# Reshaping a nanobody against a tetracyclin repressor-like domain

The starting design is a 125-residue nanobody that rests its binding loops, the CDRs, against a largely helical surface. Its target is a tetracyclin repressor-like C-terminal domain-containing protein from Nitrospirota.

Target sequence: MLEFGLSDPLRRGCMMTNTVMELAPHEKDIALKVSGRLQMAEEGFFQLLTRAKQEGELAKNKDPRALARVLVTMMQGTIVMIKAGTPADAVRQTAEAALSILE

Starting nanobody: QVQLVESGGGSVQAGGSLRLSCAASGNPDAVVEMGWFRQGPGKEREGVASIATVFGWTYYTDSVKGRFTISQDNAKNTIYLQMNSLKPEDTAMYFCAGAEDYGDILSYPEEVDYWGRGTQVTVSS

A model of the two together, with the target as the first chain:
């Protein structure tokens, strides 16, 4: 169900996680570019989740803006886990569990 | 340190199907976005499809939606491109691409960290 909403209409700029984690405090121009891409990804998820709610695919009590922010945060988190050496299966299990917030 | 190797190219009549494979080796767990690009004769390389490998989200360029399907087998560190209803304009060298960040490689090909050598697909009338 969520695959249909996420696979087509939302070709989005994704975040450059490594740059945000390591350089953003020191490099204003890079930080602004990365911040803009994070905001674009959030807005993409927000529009997707808003449509899913309107179509009954997301429960009426869910907050599309908050969920979009959580999704962006979790995407950044998977990069951190990978860089820390977390086994690939554990990273995928974490992502699967995180996506359950949309149910 | 990631190597990408494509396979499954070949010649087929219009309306036919082919399935491409791209196996990642070296340090494949670092690759969080993979996809397919193509370059036809005398044309610039263009994106086809991508997948966010951790989350399973898929993206397609408009020209292949409904005809092509990208998928993955995480146990084999391999992605696939199932190509149905092939047209002569799909004739191209198909390249596997990989990235270590979620950079939306279809919109921003400069975010690709690894390219495969390519596999030829030829669709005849």
């Amino acid at each position: 169900m969520l695959e249909f909403g996420l696979s087509d209409p939302l070709r989005r700029g994704c975040m450059m996680t490594n740059t945000v984690m390591e350089l953003a405090p020191h490099e204003k121009d890079i930080a602004l570019k990365v911040s803009g891409r994070l905001q674009m990804a959030e807005e993409g998820f927000f529009q997707l989740l808003t449509r899913a709610k309107q179509e009954g695919e997301l429960a009426k009590n869910k907050d599309p803006r908050a969920l979009a922010r959580v999704l962006v945060t979790m995407m950044q988190g998977t990069i951190v886990m990978i860089k820390a050496g977390t086994p690939a299966d554990a990273v995928r299990q974490t992502a699967e569990a995180a996506l359950s917030i949309l149910e | 340190q990631v190597q990408l190797v494509e396979s499954g190219g070949g010649s087929v009549q219009a309306g036919g199907s082919l399935r491409l494979s791209c196996a990642a080796s070296g340090n494949p767990d670092a690759v969080v976005e993979m996809g397919w690009f193509r370059q036809g004769p005398g044309k610039e390389r263009e994106g086809v499809a991508s997948i966010a490998t951790v989350f399973g989200w898929t993206y397609y360029t408009d020209s292949v939606k409904g005809r092509f399907t990208i998928s993955q087998d995480n146990a084999k560190n391999t992605i696939y491109l199932q190509m149905n209803s092939l047209k002569p304009e799909d004739t191209a060298m198909y390249f596997c691409a990989g990235a270590e960040d979620y950079g939306d490689i279809l919109s921003y090909p400069e975010e690709v960290d690894y390219w495969g050598r390519g596999t030829q697909v030829t669709v005849s009338s």

Every structure and binding outcome here comes from prediction, and none from measurement. Residues are numbered sequentially along each chain, not by an antibody scheme.

In CDR1, Asp29 and Val32 touch the target's Ala88 and Ile79. CDR2 sets Val54, Phe55 and Trp57 against a mostly nonpolar patch that includes the target's Phe45, Met75, Thr78, Val91 and Leu99. In CDR3, Tyr102 lies against the target's Cys14, Met75 and Ile79, and Tyr108 leans on its Arg37.

Each design makes its changes to the best binder so far, called the reference, and is compared with it. Changes come in groups, so their individual effects can only be inferred.

## Design 1

What does p.Tyr59Asn/p.Gly103Phe/p.Asp104Glu do to the starting nanobody? It is predicted to diminish binding.

In CDR2, Tyr59 rests on the target's Arg11, and asparagine offers much less surface. The two CDR3 positions only graze the target, but replacing glycine with a bulky ring may restrict the loop. No reliable placement emerges for this design, so the cause stays open and the start remains the reference.

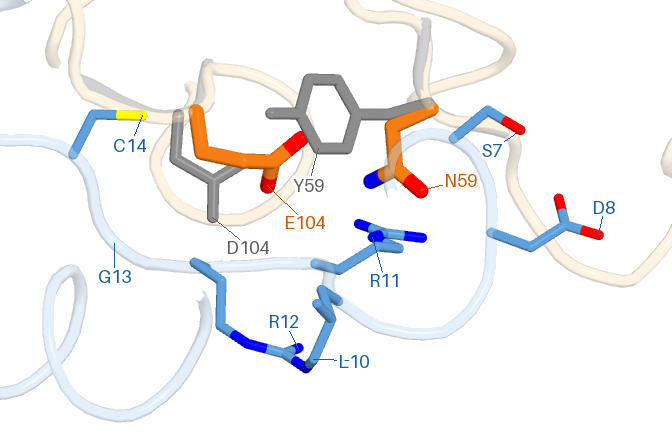
p.Tyr59Asn and p.Asp104Glu are overlaid on the earlier pose near the target's Arg11 and Arg12, with old side chains gray, new ones orange and target residues blue. Dashes in these pictures mark polar contacts in a single prediction; the text goes by what most predictions agree on, which may be fewer bonds.

## Design 2

How does p.Asp29Leu/p.Trp57Pro/p.Asp101Thr fare? Predicted binding is far weaker.

The reference's Trp57 covers the target's Phe45 and Met75. Proline removes that broad ring and constrains the CDR2 backbone. Threonine may also fail to reproduce the hydrogen bonds from Asp101 to the target backbone at Thr17 and Asn18. The new contacts are too uncertain to test either idea.

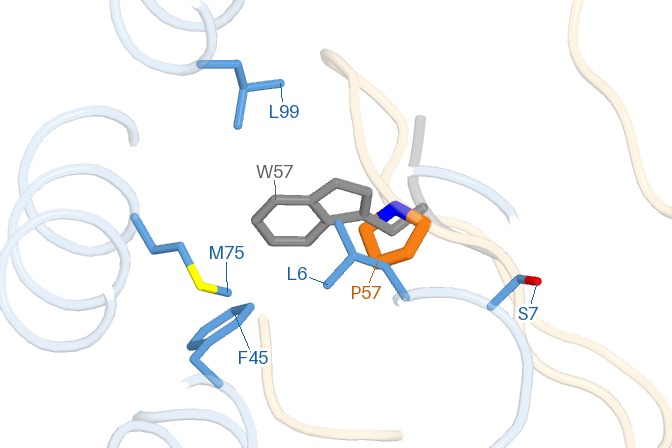
p.Trp57Pro is superimposed on the earlier pose beside the target's Phe45, Met75 and Leu99.

## Design 3

What follows from p.Tyr59Gln/p.Tyr102Phe/p.Asp104Asn? The predicted effect is strongly negative.

The binder's Tyr102 hydrogen-bonds to the target's Thr78, and phenylalanine lacks its hydroxyl. Position 59 again loses its ring, while position 104 loses a negative charge near the target's Arg11 and Arg12. Any of these could matter, as the model finds no convincing pose.

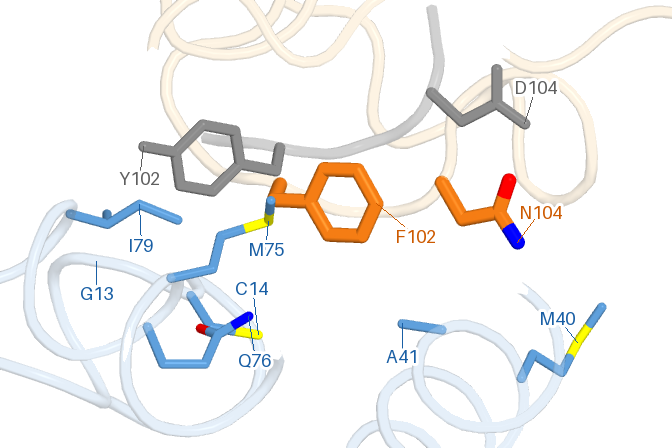
p.Tyr102Phe and p.Asp104Asn appear with target residues including Met40, Met75 and Ile79.

## Design 4

Where does p.Trp57Phe/p.Thr58Ala/p.Tyr102Phe lead? It is expected to hurt binding.

The nanobody shifts. Its Phe57 keeps the target's Phe45 but trades Met75 for Leu48. Its Phe102 touches the target's Ala41 and Met75, without the former hydrogen bonds to Thr78 and Met15. Position 58 makes no lasting contact before or after. The lost bonds may explain the decline, and the start is still the reference.

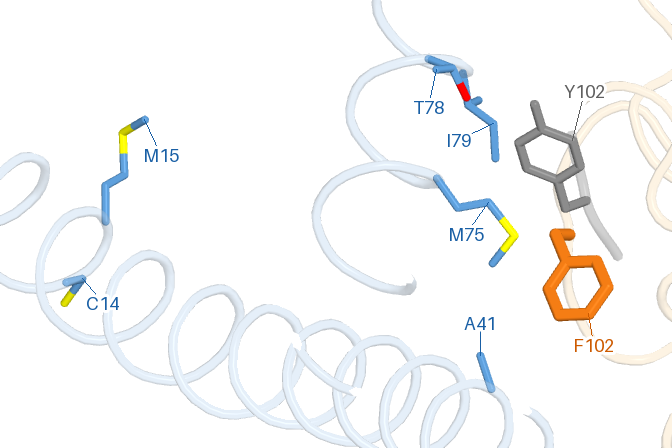
p.Tyr102Phe is shown among the target's Met15, Ala41, Met75 and Thr78.

## Design 5

What about p.Trp57Phe/p.Ser107Trp/p.Tyr108Leu? This combination is predicted to boost binding, and it becomes the reference.

In a shifted pose, Phe57 retains the target's Phe45 and Met75 and adds Leu2, Phe4 and Leu99. The binder's Thr58 gains a backbone hydrogen bond with that same Phe4. In CDR3, Ser107 only brushed the target's Arg11, whereas Trp107 spreads over Leu6, Arg11 and Arg12. Leu108 gives up the contact with the target's Arg37.

The wider packing plausibly outweighs that loss. Since p.Trp57Phe also appears in design 4, it evidently guarantees nothing by itself.

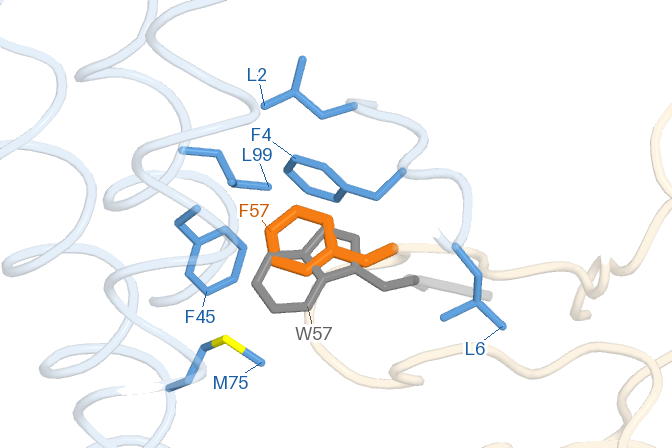
p.Trp57Phe is shown with the target's Leu2, Phe4, Phe45, Met75 and Leu99.

## Design 6

How does the reference respond to p.Phe57Leu/p.Glu111Leu? Its predicted binding becomes much weaker.

Leucine keeps position 57 nonpolar but lacks the flat face that Phe57 presents to the target's Phe4 and Phe45. In CDR3, an uncharged leucine cannot replace the salt bridge from Glu111 to the target's Arg37. Without a dependable pose, the two losses cannot be separated.

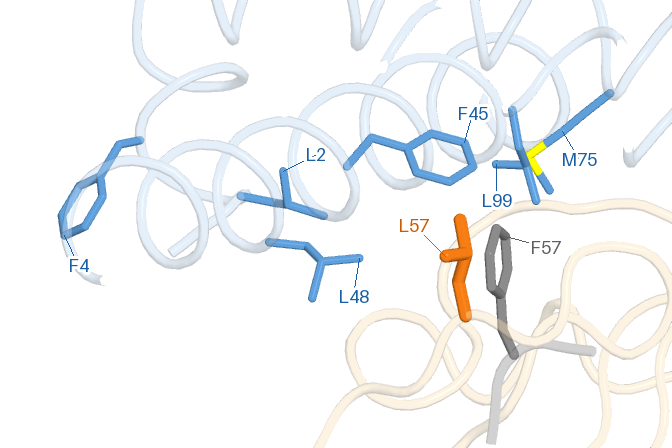
p.Phe57Leu appears near the target's Phe4, Phe45 and Met75.

## Design 7

What comes of p.Val32Thr/p.Thr58Tyr/p.Trp107Gln? It is expected to hurt binding badly.

Thr32 touches the target's Ile79 just as valine does, but the nanobody moves. Tyr58 loses the backbone bond to the target's Phe4, and Gln107 meets Met40 instead of Leu6, Arg11 and Arg12. The grip on the target's N-terminal stretch appears to loosen, so design 5 stays the reference.

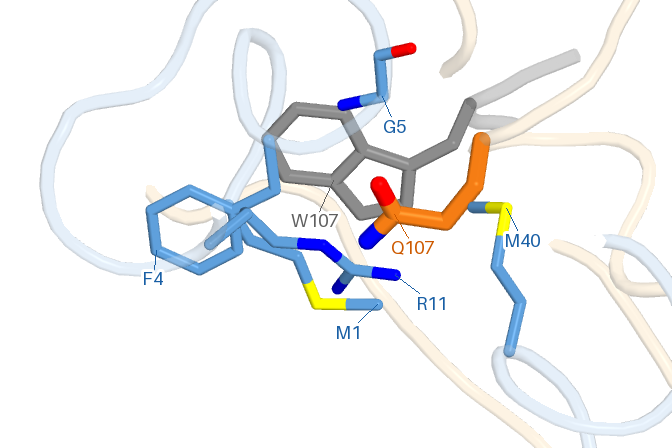
p.Trp107Gln is shown near the target's Phe4, Arg11 and Met40, with the old binder laid onto the new pose.

## Design 8

What is the effect of p.Val32Pro/p.Gly56Leu/p.Thr58Lys? It is predicted to diminish binding sharply.

The binder's Gly56 barely reaches the target's Met1, but glycine permits backbone turns that leucine resists. Proline may distort CDR1 where it meets the target's Ile79, and lysine puts a charge at the position bonded to the target's Phe4. These remain guesses, since the complex cannot be placed with confidence.

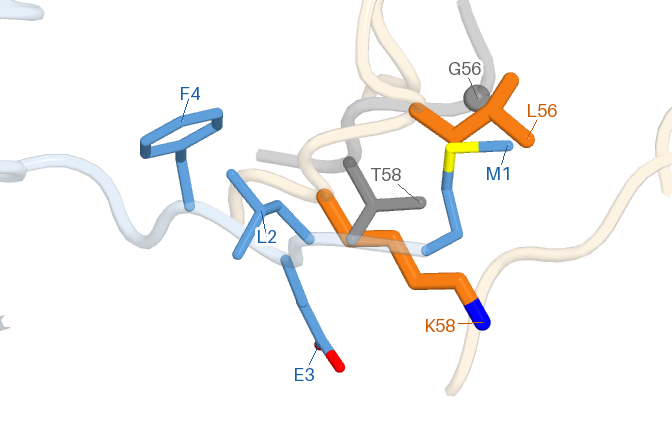
p.Thr58Lys and p.Gly56Leu are overlaid on the earlier pose beside the target's Met1 through Phe4.

## Design 9

How does p.Ala30Ile/p.Val54Leu compare? The predicted effect is positive, and both changes carry forward into a new reference.

In CDR1, Ala30 hardly reaches the target's Ile82, while Ile30 packs against it. In CDR2, Leu54 keeps valine's contacts with the target's Thr78 and Val91 and extends to Arg92. Both side chains grow while staying nonpolar, which probably fills spare room along the target's surface.

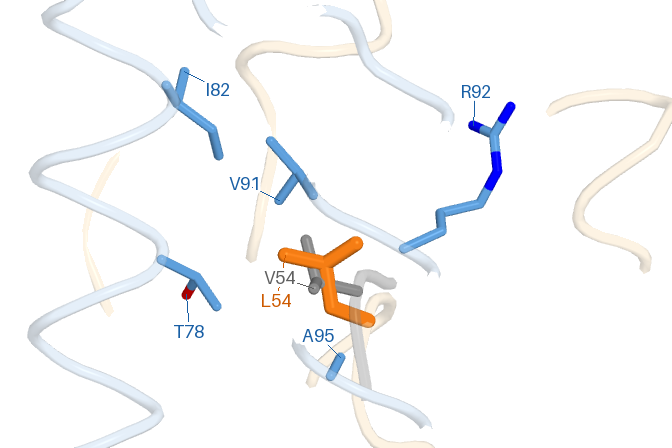
p.Val54Leu is shown beside the target's Thr78, Val91 and Arg92.

## Design 10

What happens with p.Ala52Pro/p.Leu54Ile/p.Leu108Trp? Predicted binding is considerably weaker.

Ile54 exchanges the target's Arg92 for Ile82, and the binder's Ile30 loses its own contact with Ile82. Pro52 drops a faint contact with the target's Met75, and Trp108 meets Met40 rather than Arg37. The binder's Phe57 also leaves the target's Phe4 and Met75. Proline and the differently branched isoleucine may unsettle CDR2, and design 9 remains the reference.

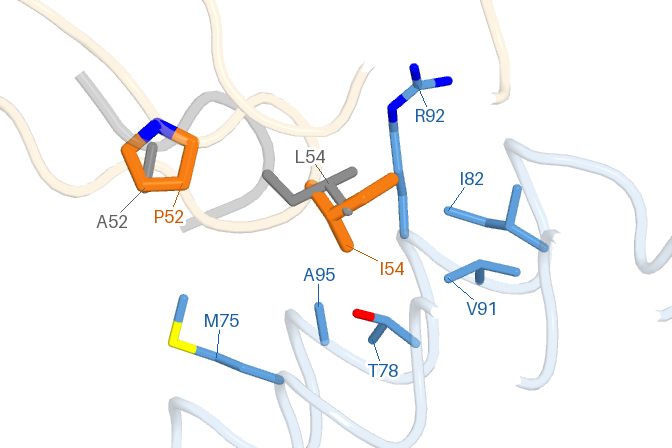
p.Leu54Ile and p.Ala52Pro appear with the target's Met75, Thr78, Ile82 and Val91.

## Design 11

What does p.Ala52Ser/p.Gly56Thr/p.Tyr102Asn bring? It is expected to hurt binding a great deal.

The reference's Tyr102 lies against the target's Met75 and Ile79 and hydrogen-bonds to Thr78. Asparagine can form hydrogen bonds too, but has neither the reach nor the ring. The two CDR2 changes add polar groups at the fringe of the interface. No trustworthy pose shows which matters most.

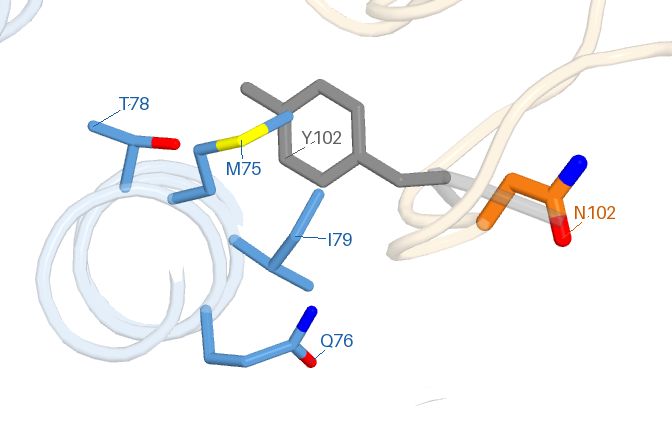
p.Tyr102Asn is superimposed on the earlier pose near the target's Met75, Thr78 and Ile79.

## Design 12

How does p.Gly56Arg/p.Phe57Trp/p.Trp107Met turn out? The predicted effect is large and negative.

Trp57 touches the same target residues as Phe57, so its contacts do not explain the drop. Arg56 only skims the target's Glu96 and Leu99. As the pose shifts, position 107 loses the target's Arg11, and the binder's Leu108 and Glu111 stop packing against Arg37. A weakened CDR3 hold is one possible cause.

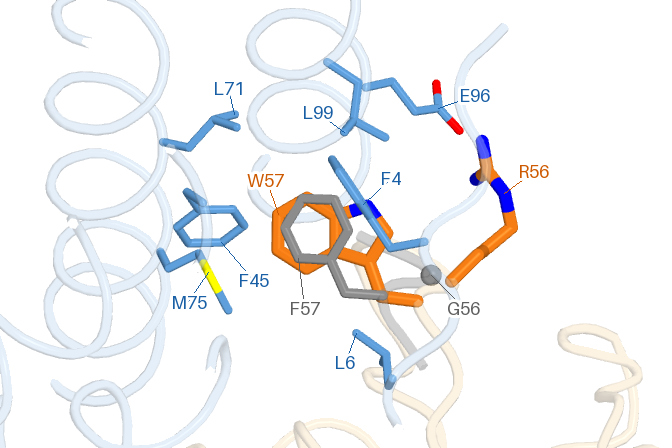
p.Phe57Trp and p.Gly56Arg are shown with the target's Phe45, Leu71, Glu96 and Leu99.

## Design 13

What results from p.Tyr59Phe/p.Trp107Ser/p.Leu108Tyr? Predicted binding is stronger, making this the reference.

The nanobody settles differently. Tyr59 touched the target's Leu6, whereas Phe59 lies against Gly44, Phe45 and Leu48, a nonpolar patch that probably suits a ring without a hydroxyl. The binder's Phe55 gains the target's Phe45 and Leu71 while leaving Thr78.

Positions 107 and 108 return to their starting residues. Ser107 barely meets the target, while Tyr108 covers its Arg37 and Met40. Tryptophan at 107 is therefore dispensable in this pose.

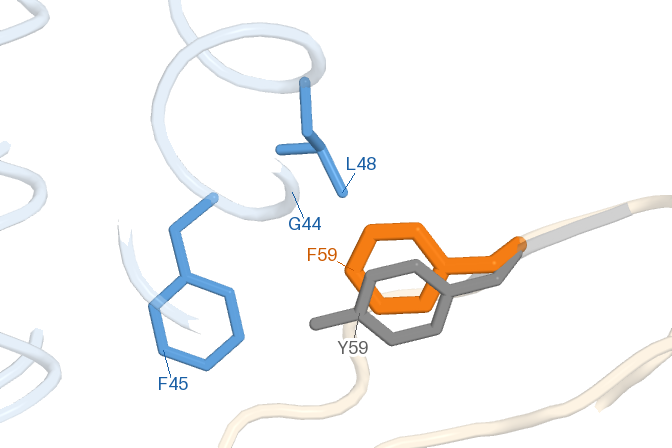
p.Tyr59Phe is shown beside the target's Gly44, Phe45 and Leu48, with the old binder laid onto the new pose.

## Design 14

Where does p.Val32Thr/p.Asp104Asn/p.Glu111Pro leave the binder? It is predicted to diminish binding.

Thr32 keeps the target's Ile79, and Asn104 gains packing and a hydrogen bond to the backbone of the target's Met40. Pro111, however, loses the salt bridge to the target's Arg37 and scarcely touches it. The new bond apparently does not compensate, and design 13 stays the reference.

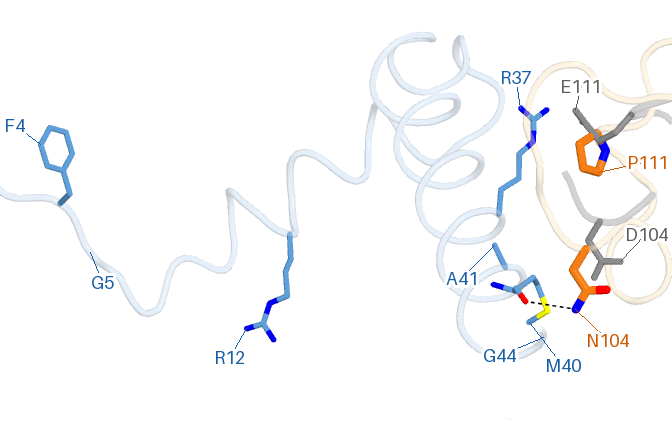
p.Glu111Pro and p.Asp104Asn appear near the target's Arg37 and Met40.

## Design 15

What does p.Leu54Val/p.Phe59Tyr/p.Glu110Asp do? Predicted binding falls steeply.

The pose moves, and Tyr59 finds no stable contact in place of the target's Gly44, Phe45 and Leu48. Val54 touches the target's Val91 rather than Thr78 and Ile82, and the shorter Asp110 loses a marginal contact with Arg37. The binder's Phe55 also leaves the target's Phe45 and Leu71. This suggests that Leu54 and Phe59 help hold the reference's arrangement, though neither is tested alone.

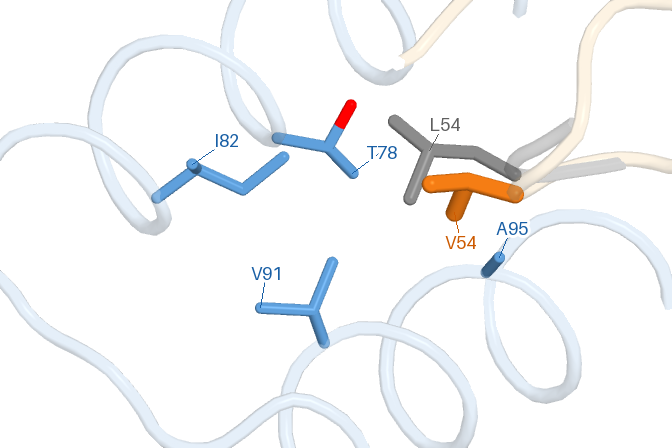
p.Leu54Val is shown with the target's Thr78, Ile82 and Val91, with the old binder laid onto the new pose.

## Design 16

How does p.Phe57Asp/p.Tyr108Leu perform? It is expected to hurt binding severely.

The binder's Phe57 sits among the target's Phe45, Leu48, Leu71 and Leu99, where burying a charged aspartate should be costly. Leucine at 108, tolerated in design 5, removes the ring lying on the target's Arg37 and Met40. Aspartate is the likelier cause, but there is no credible pose to confirm it.

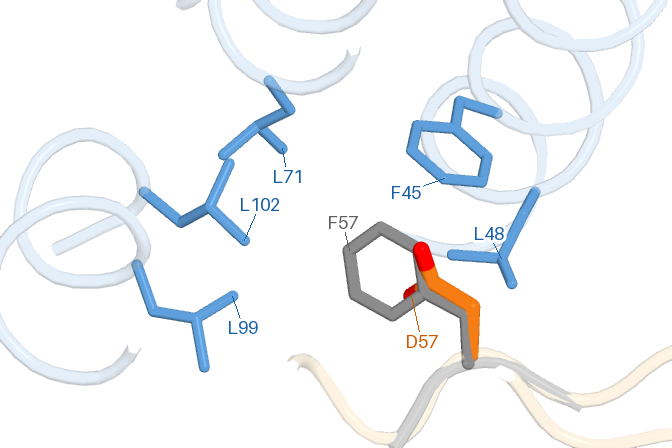
p.Phe57Asp is overlaid on the earlier pose among the target's Phe45, Leu48, Leu71 and Leu99.

## What this target wants

Design 13 is the best overall, with a confidently modelled interface and predicted binding far stronger than the start's. Its net changes are p.Ala30Ile/p.Val54Leu/p.Trp57Phe/p.Tyr59Phe.

Final nanobody: QVQLVESGGGSVQAGGSLRLSCAASGNPDIVVEMGWFRQGPGKEREGVASIATLFGFTFYTDSVKGRFTISQDNAKNTIYLQMNSLKPEDTAMYFCAGAEDYGDILSYPEEVDYWGRGTQVTVSS

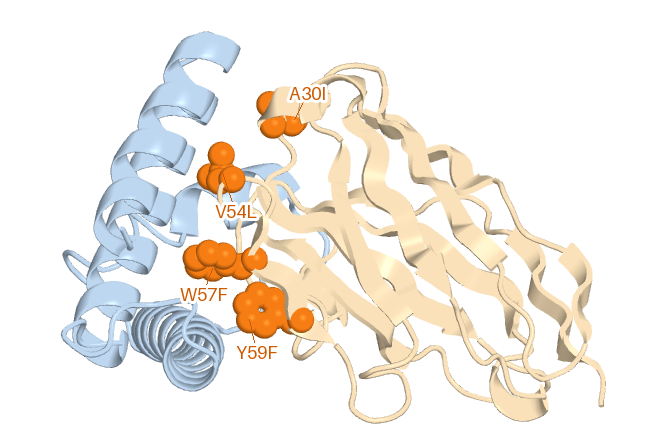
The whole final complex shows the target in pale blue, the binder in pale orange and the side chains that differ from the start as orange spheres.

The predictions favor an aromatic core in CDR2. Phenylalanines at binder positions 55, 57 and 59 surround the target's Phe45 and between them reach Leu48, Leu71, Met75 and Leu99. Beside them, the aliphatic Ile30, Val32 and Leu54 cover the target's Thr78, Ile79 and Ile82.

In CDR3, the predictions favor tyrosine at 102, against the target's Ala41, Phe45 and Met75, and at 108, against its Arg37 and Met40. They also favor glutamate at 111 to pair with the target's Arg37. One possible flaw remains, as the framework's Lys65 lies near the target's like-charged Arg51.

The predictions weigh against nonaromatic residues at 57, polar amides at 59, proline in the contacting loops, and replacing the binder's Gly56, Tyr102 or Glu111, though each warning rests on changes made in groups.